Researcher: An exposed phenylalanine sits beside an acidic stretch on our target, a bacterial GDP-mannose pyrophosphatase.

The target sequence: MPRKPQHPECLSRRLSYQGRKFGFEVATLRLPNGVEGELETIRHPGGAMAVPVAADGRFVLVRQYRFPMGEWLLEFPAGTVEAGEAPEGTIRRELEEETGFRAHHWDFLGDFPLTPGYSDEYIHAYLARELEPLDDPPAQDDDEDLETVLLTGEELMAAARAGEADAKTLGGYLLVRGRLG

The starting minibinder: DYYYYYEGYEFYYRYGRWSKPFQIENALLDYELRVSLSVELYKKTGDKKKYKKNLKRATKRFKARMKRILAQ

Here is the predicted structure of the unmutated complex.
Amino acid sequence: MPRKPQHPECLSRRLSYQGRKFGFEVATLRLPNGVEGELETIRHPGGAMAVPVAADGRFVLVRQYRFPMGEWLLEFPAGTVEAGEAPEGTIRRELEEETGFRAHHWDFLGDFPLTPGYSDEYIHAYLARELEPLDDPPAQDDDEDLETVLLTGEELMAAARAGEADAKTLGGYLLVRGRLG
Amino acid sequence: DYYYYYEGYEFYYRYGRWSKPFQIENALLDYELRVSLSVELYKKTGDKKKYKKNLKRATKRFKARMKRILAQ
Repeated sequence: MPRKPQHPECLSRRLSYQGRKFGFEVATLRLPNGVEGELETIRHPGGAMAVPVAADGRFVLVRQYRFPMGEWLLEFPAGTVEAGEAPEGTIRRELEEETGFRAHHWDFLGDFPLTPGYSDEYIHAYLARELEPLDDPPAQDDDEDLETVLLTGEELMAAARAGEADAKTLGGYLLVRGRLG
Repeated sequence: DYYYYYEGYEFYYRYGRWSKPFQIENALLDYELRVSLSVELYKKTGDKKKYKKNLKRATKRFKARMKRILAQ
């Protein structure tokens, strides 16, 4: 009969680099077969994400330039969870800053690891409905607002098939399907 | 269904790397959403000053976005 799955044992850790947002960590592991090796990990404080839905059923996304990709991607609004901040508080603030909307109805959709092969980042996803335009926008000039993009689910999937949407956005869409209709 | 096929074909061409027509359509959708929500908020609160401010901001946002699209 099979036993409980075995997993690597962490023998030591060292922080090779600490950036403003995340750290690069190297761990020495002992595998279940006794072999030792190293694993590189990006330590991340976590993210929060909103799936904003307008009354007509369209999703509100933003266009964001992602320097590592060299591309403009379509993304649901999201932000890094700061020290001492709950994910729900993070995303309520980030939605307003990135879209100029306040949402009056929030539902937790779930959380999920984003890139577990090399980072401990979780995304905490929330459905946001009953949007209100802000009377005091986050930016005071035009060049500080992210562009919002309104897409149906079909249009979002077409953008994803074209490589224009990122993974957390697809994850949020999948979590929200069936809850809207 | 001919109508369904035709819409799918146009949808594909409109999504090719942010065509200017798609960007314009989406700018209009964003403007219409913000105006519609401002009207609804006014109906609920009666706050005419806030309503006028919201419309002014929606128009400013739309004009800036259109300027960027047309400069491409």

How do they meet?

Modeller: Binder helix 2 lays L33, R34 and L37 against that phenylalanine, target F101, while helix 3 faces the acidic stretch. All structures and binding effects here are computed from modelled interfaces, not measured.

Researcher: What does N54K do in binder helix 3?

Modeller: Predicted affinity rises. The asparagine only grazes the target, whereas lysine forms a salt bridge with target E132, hydrogen-bonds to the P133 backbone and rests against D135. Its length and charge probably suit this acidic patch. This becomes the parent sequence.

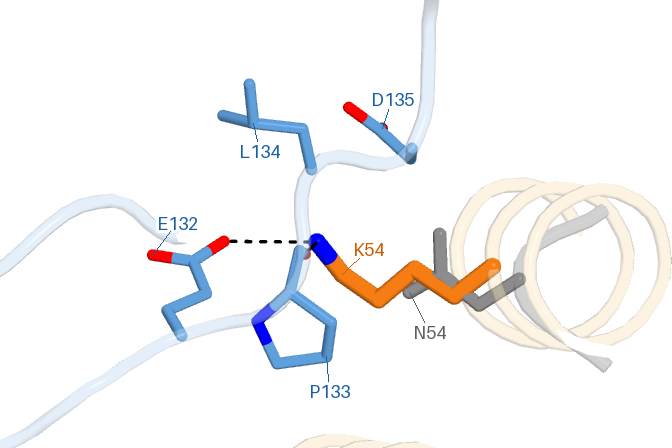
N54K near target E132, P133 and D135, with the old side chain gray, the new one orange and target residues blue. Only one of the repeated predictions is pictured each time, with dashes for its possible hydrogen bonds; the discussion ignores those that don't recur across predictions.

Researcher: And R14F+F22N+D30R+R57Q, across all three helices?

Modeller: That candidate scores far below the parent sequence, with no reliable docking. Binder R14 has no steady partner, but F22 lies against target V149, D30 hydrogen-bonds to T148, and R57 pairs with D145. Disturbing any of these could matter. The changes are dropped.

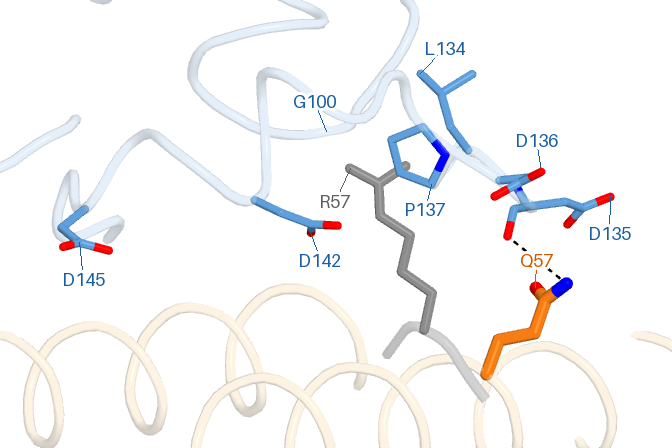
R57Q near target P137 and D145.

Researcher: What about R14N+N26R+K54V+R61Q?

Modeller: Predicted affinity is essentially unchanged, so the parent sequence stays. Binder V54 and Q61 give up salt bridges to target E132 and D145, while N14 remains unengaged. However, binder R26 gains a bridge to target E155, and binder K50 takes over E132. Gains may offset losses.

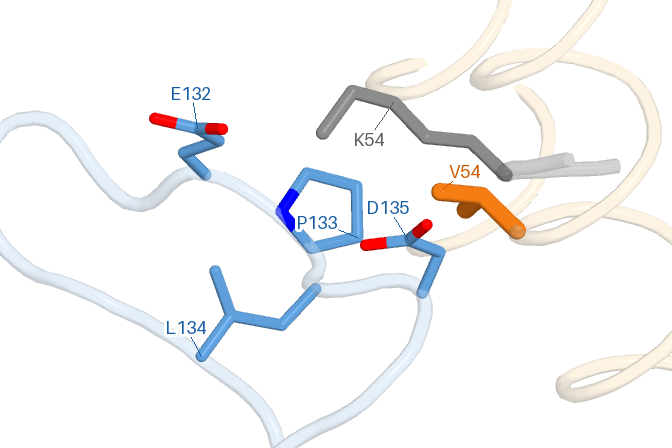
K54V near target E132, P133 and D135.

Researcher: How does S38W+L41Y fare in helix 2?

Modeller: It is predicted to be severely damaging and is discarded. Binder S38 skims target P133, and L41 rests on E132. With both enlarged, the binder's placement becomes uncertain, perhaps because the rings crowd this strand.

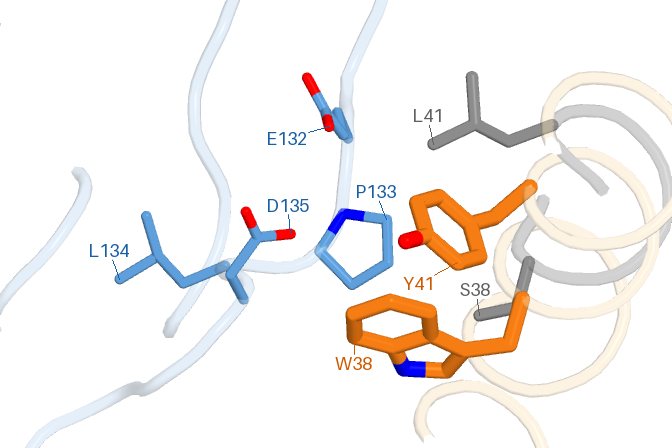
S38W+L41Y near target E132 and P133.

Researcher: And K53R+K54D in helix 3?

Modeller: It is predicted to bind more weakly and is not kept. Binder R53 trades a salt bridge with target D136 for one with D135. Binder D54 hydrogen-bonds to the D135 backbone, but loses the E132 bridge and brings negative charge close to D135. That repulsion is a plausible cause.

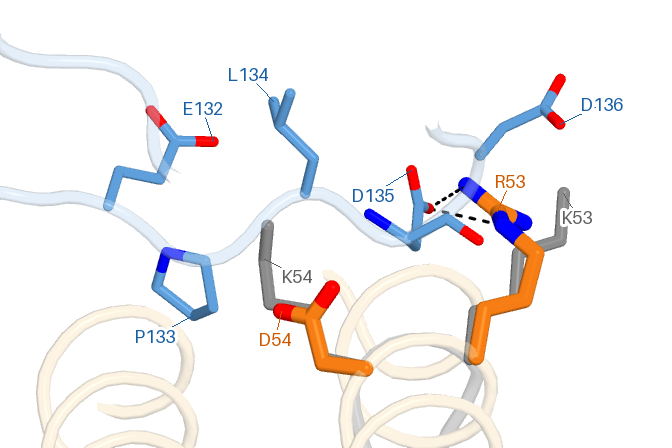
K53R+K54D near target E132, D135 and D136.

Researcher: What happens with Y9F+E10L in helix 1?

Modeller: Predicted affinity increases, giving a new parent sequence. Neither position holds a steady target contact before or after. Elsewhere, binder R34 gains a hydrogen bond to target T148, while binder R17 and W18 lose some packing. The contacts do not explain the gain.

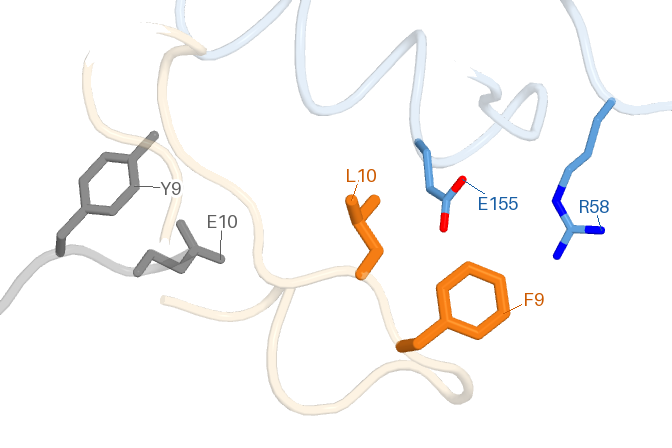
Y9F+E10L with target R58 and E155, the old binder overlaid on the new pose.

Researcher: What about L41I+K53N+R57Y+K60Y, in helices 2 and 3?

Modeller: It scores above the parent sequence and replaces it. Binder Y57 lies against target P137, and Y60 hydrogen-bonds to E144, where lysine had no steady partner. Binder I41 and N53 stay against target E132 and D135, though the salt bridges from positions 53 and 57 disappear. A ring on proline may help compensate, but no change can be credited alone.

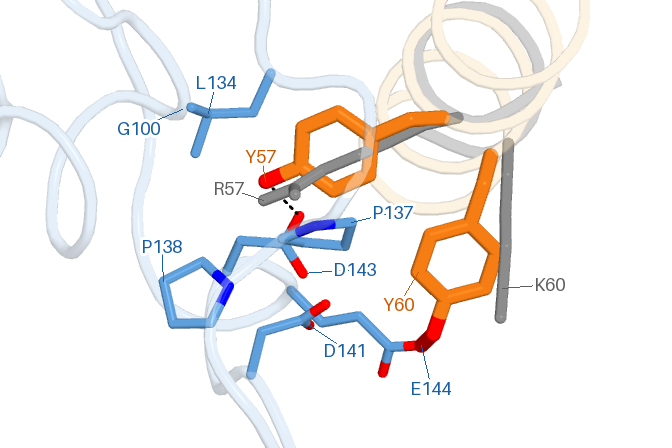
R57Y+K60Y near target P137 and E144.

Researcher: And Y57F by itself?

Modeller: It is predicted to be tolerated, with no real gain, so tyrosine stays. Either ring rests on target P137, suggesting that the hydroxyl is dispensable.

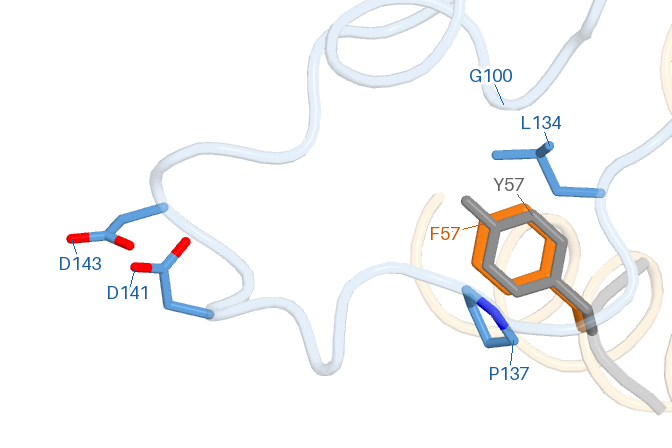
Y57F beside target P137.

Researcher: How about F11Y+R17K+I41V+R61Q?

Modeller: It scores about level with the parent sequence, which remains. In the binder's loop, K17 preserves arginine's salt bridge to target E164, and in helix 2, V41 still meets E132. Binder positions 11 and 61 have little or no contact either way, so the interface seems largely conserved.

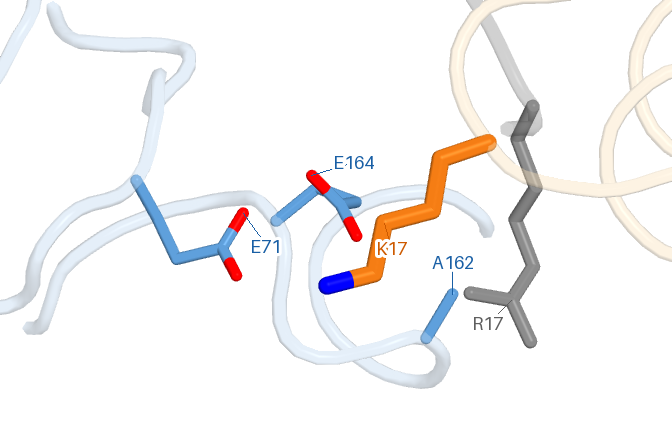
R17K beside target E164.

Researcher: What does K54A do?

Modeller: Predicted affinity falls, so lysine stays. Alanine still touches target D135, but loses the salt bridges to E132 and D135 and the hydrogen bond to the P133 backbone. Binder K50 picks up E132, apparently without making up the difference. The earlier valine may have been cushioned by its extra packing or its companion changes.

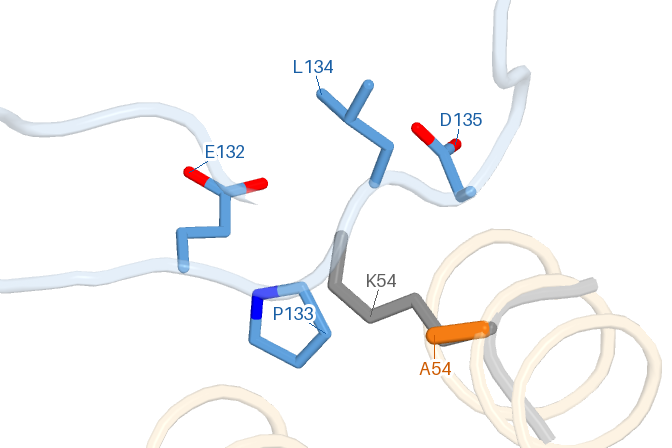
K54A near target E132, P133 and D135.

Researcher: And R61Y in helix 3?

Modeller: Predicted affinity hardly moves, and the change is left out. Arginine now only brushes the target around T99 and L146, and tyrosine is similarly loose against G100 and P137.

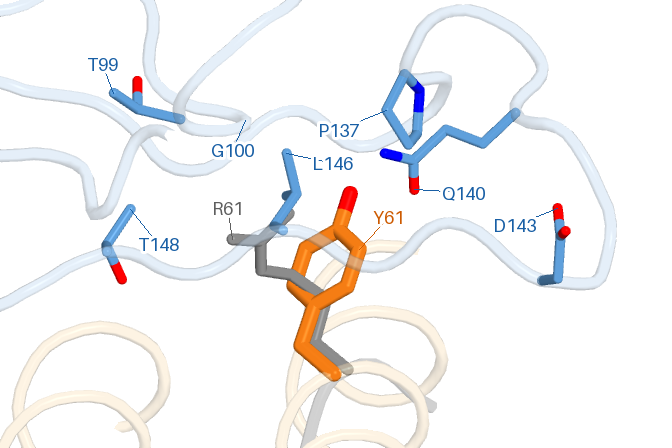
R61Y near target G100, P137 and L146.

Researcher: What about R34F+R61S?

Modeller: Predicted affinity decreases sharply, with no dependable binding geometry, so both are dropped. Binder R34 lies across target F101 and P133 and hydrogen-bonds to the T99 backbone, a bond phenylalanine's ring cannot supply. Since position 61 accepts other substitutions, R34F is the likelier cause.

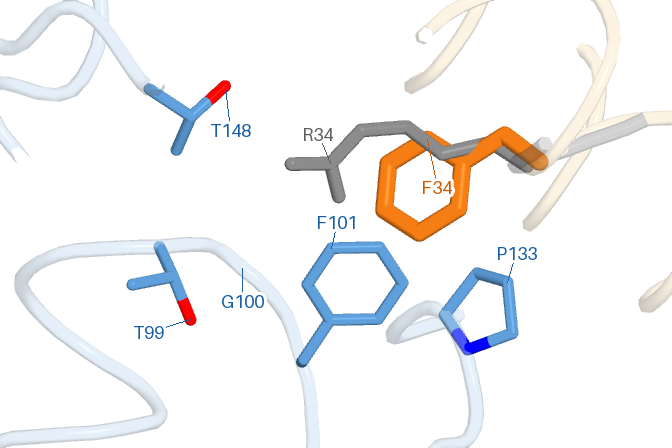
R34F near target T99, F101 and P133, with the variant overlaid on the earlier design's pose.

Researcher: How does R17E+L37W fare?

Modeller: It scores far below the parent sequence and is set aside. Its placement is unreliable, so I can only reason from the old contacts. Binder E17 would face target E164 with like charge, and tryptophan may be too bulky where binder L37 meets target P133.

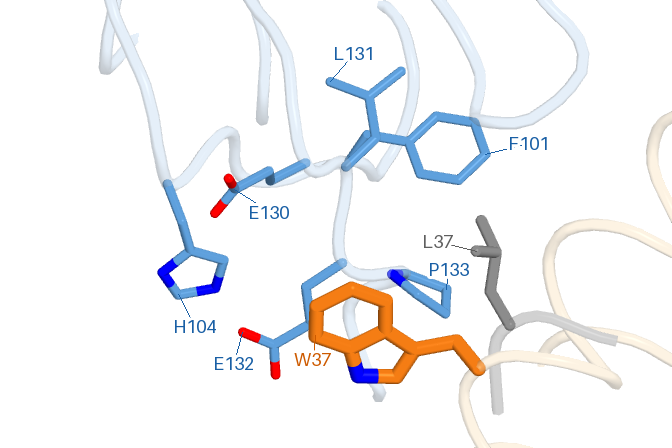
L37W near target F101, L131 and P133.

Researcher: And L33I+I41M in helix 2?

Modeller: It is predicted to bind much more weakly and is not adopted. Binder L33 nestles among target A54, F101 and L150, whereas isoleucine retains only L150. Binder M41 still meets target E132, so I suspect position 33: branching nearer the backbone may fit this hydrophobic patch poorly.

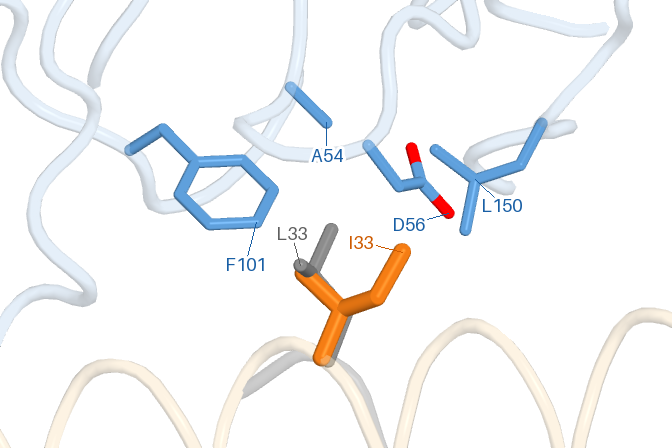
L33I near target A54, F101 and L150.

Researcher: What happens with N26Q+Y60R+R61Y?

Modeller: This candidate is predicted to bind more tightly and is kept. Binder Q26 preserves the hydrogen bond to the target L150 backbone. Binder R60 exchanges a hydrogen bond to target E144 for a salt bridge with D143, and Y61 now settles against D143 and L146. Binder R68 also gains a bond to the target L146 backbone, while binder K54 loses its bond to P133. R61Y alone is neutral, so any benefit from it probably depends on its companions.

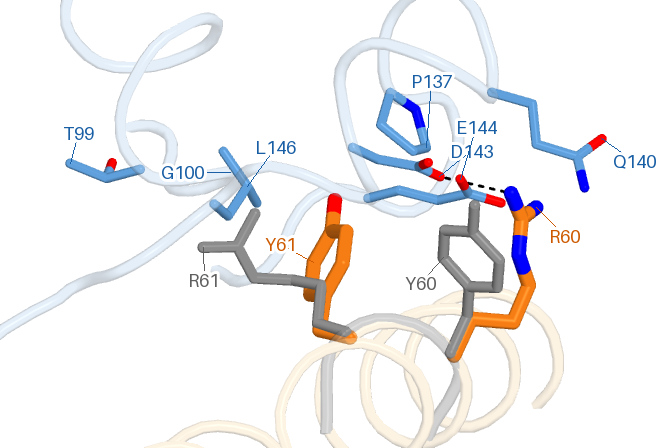
Y60R+R61Y near target D143, E144 and L146.

Researcher: Which design is best overall?

Modeller: That last candidate, which scores far above the start and has a confidently modelled interface.

Its sequence: DYYYYYEGFLFYYRYGRWSKPFQIEQALLDYELRVSLSVEIYKKTGDKKKYKNKLKYATRYFKARMKRILAQ

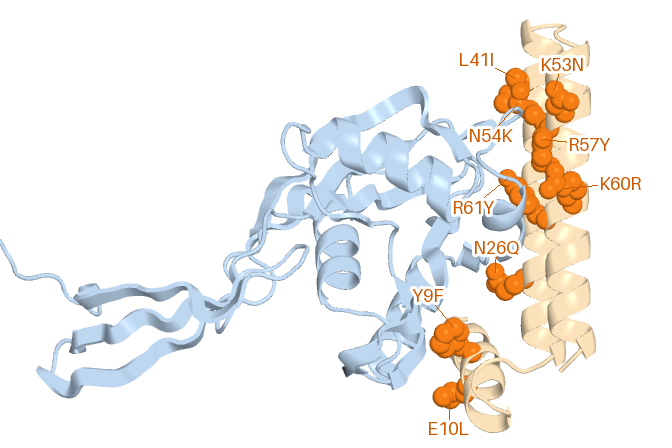
The whole final complex, with the target pale blue, the binder pale orange and side chains differing from the start as orange spheres.

Researcher: So what does this target want from a binder?

Modeller: The predictions favor a closely fitted hydrophobic center: binder L33 against target A54, F101 and L150, and binder L37 against target L131 and P133. Alongside, binder R34 supplies both packing and hydrogen bonds to the target backbone. Binder W18, Q26 and D30 contact the target strand from T148 to L150, though their individual worth is untested.

On helix 3, the predictions favor lysine at 54 facing target E132, the best-isolated gain. Either tyrosine or phenylalanine at 57 suits target P137, and binder R60 with Y61 suits the region around target D143. Binder position 61 is otherwise permissive.

The changes to avoid, inferred mostly from combined candidates, are acidic residues at binder 17 or 54, large rings at 37 or at 38 and 41 together, isoleucine at 33, and phenylalanine at 34.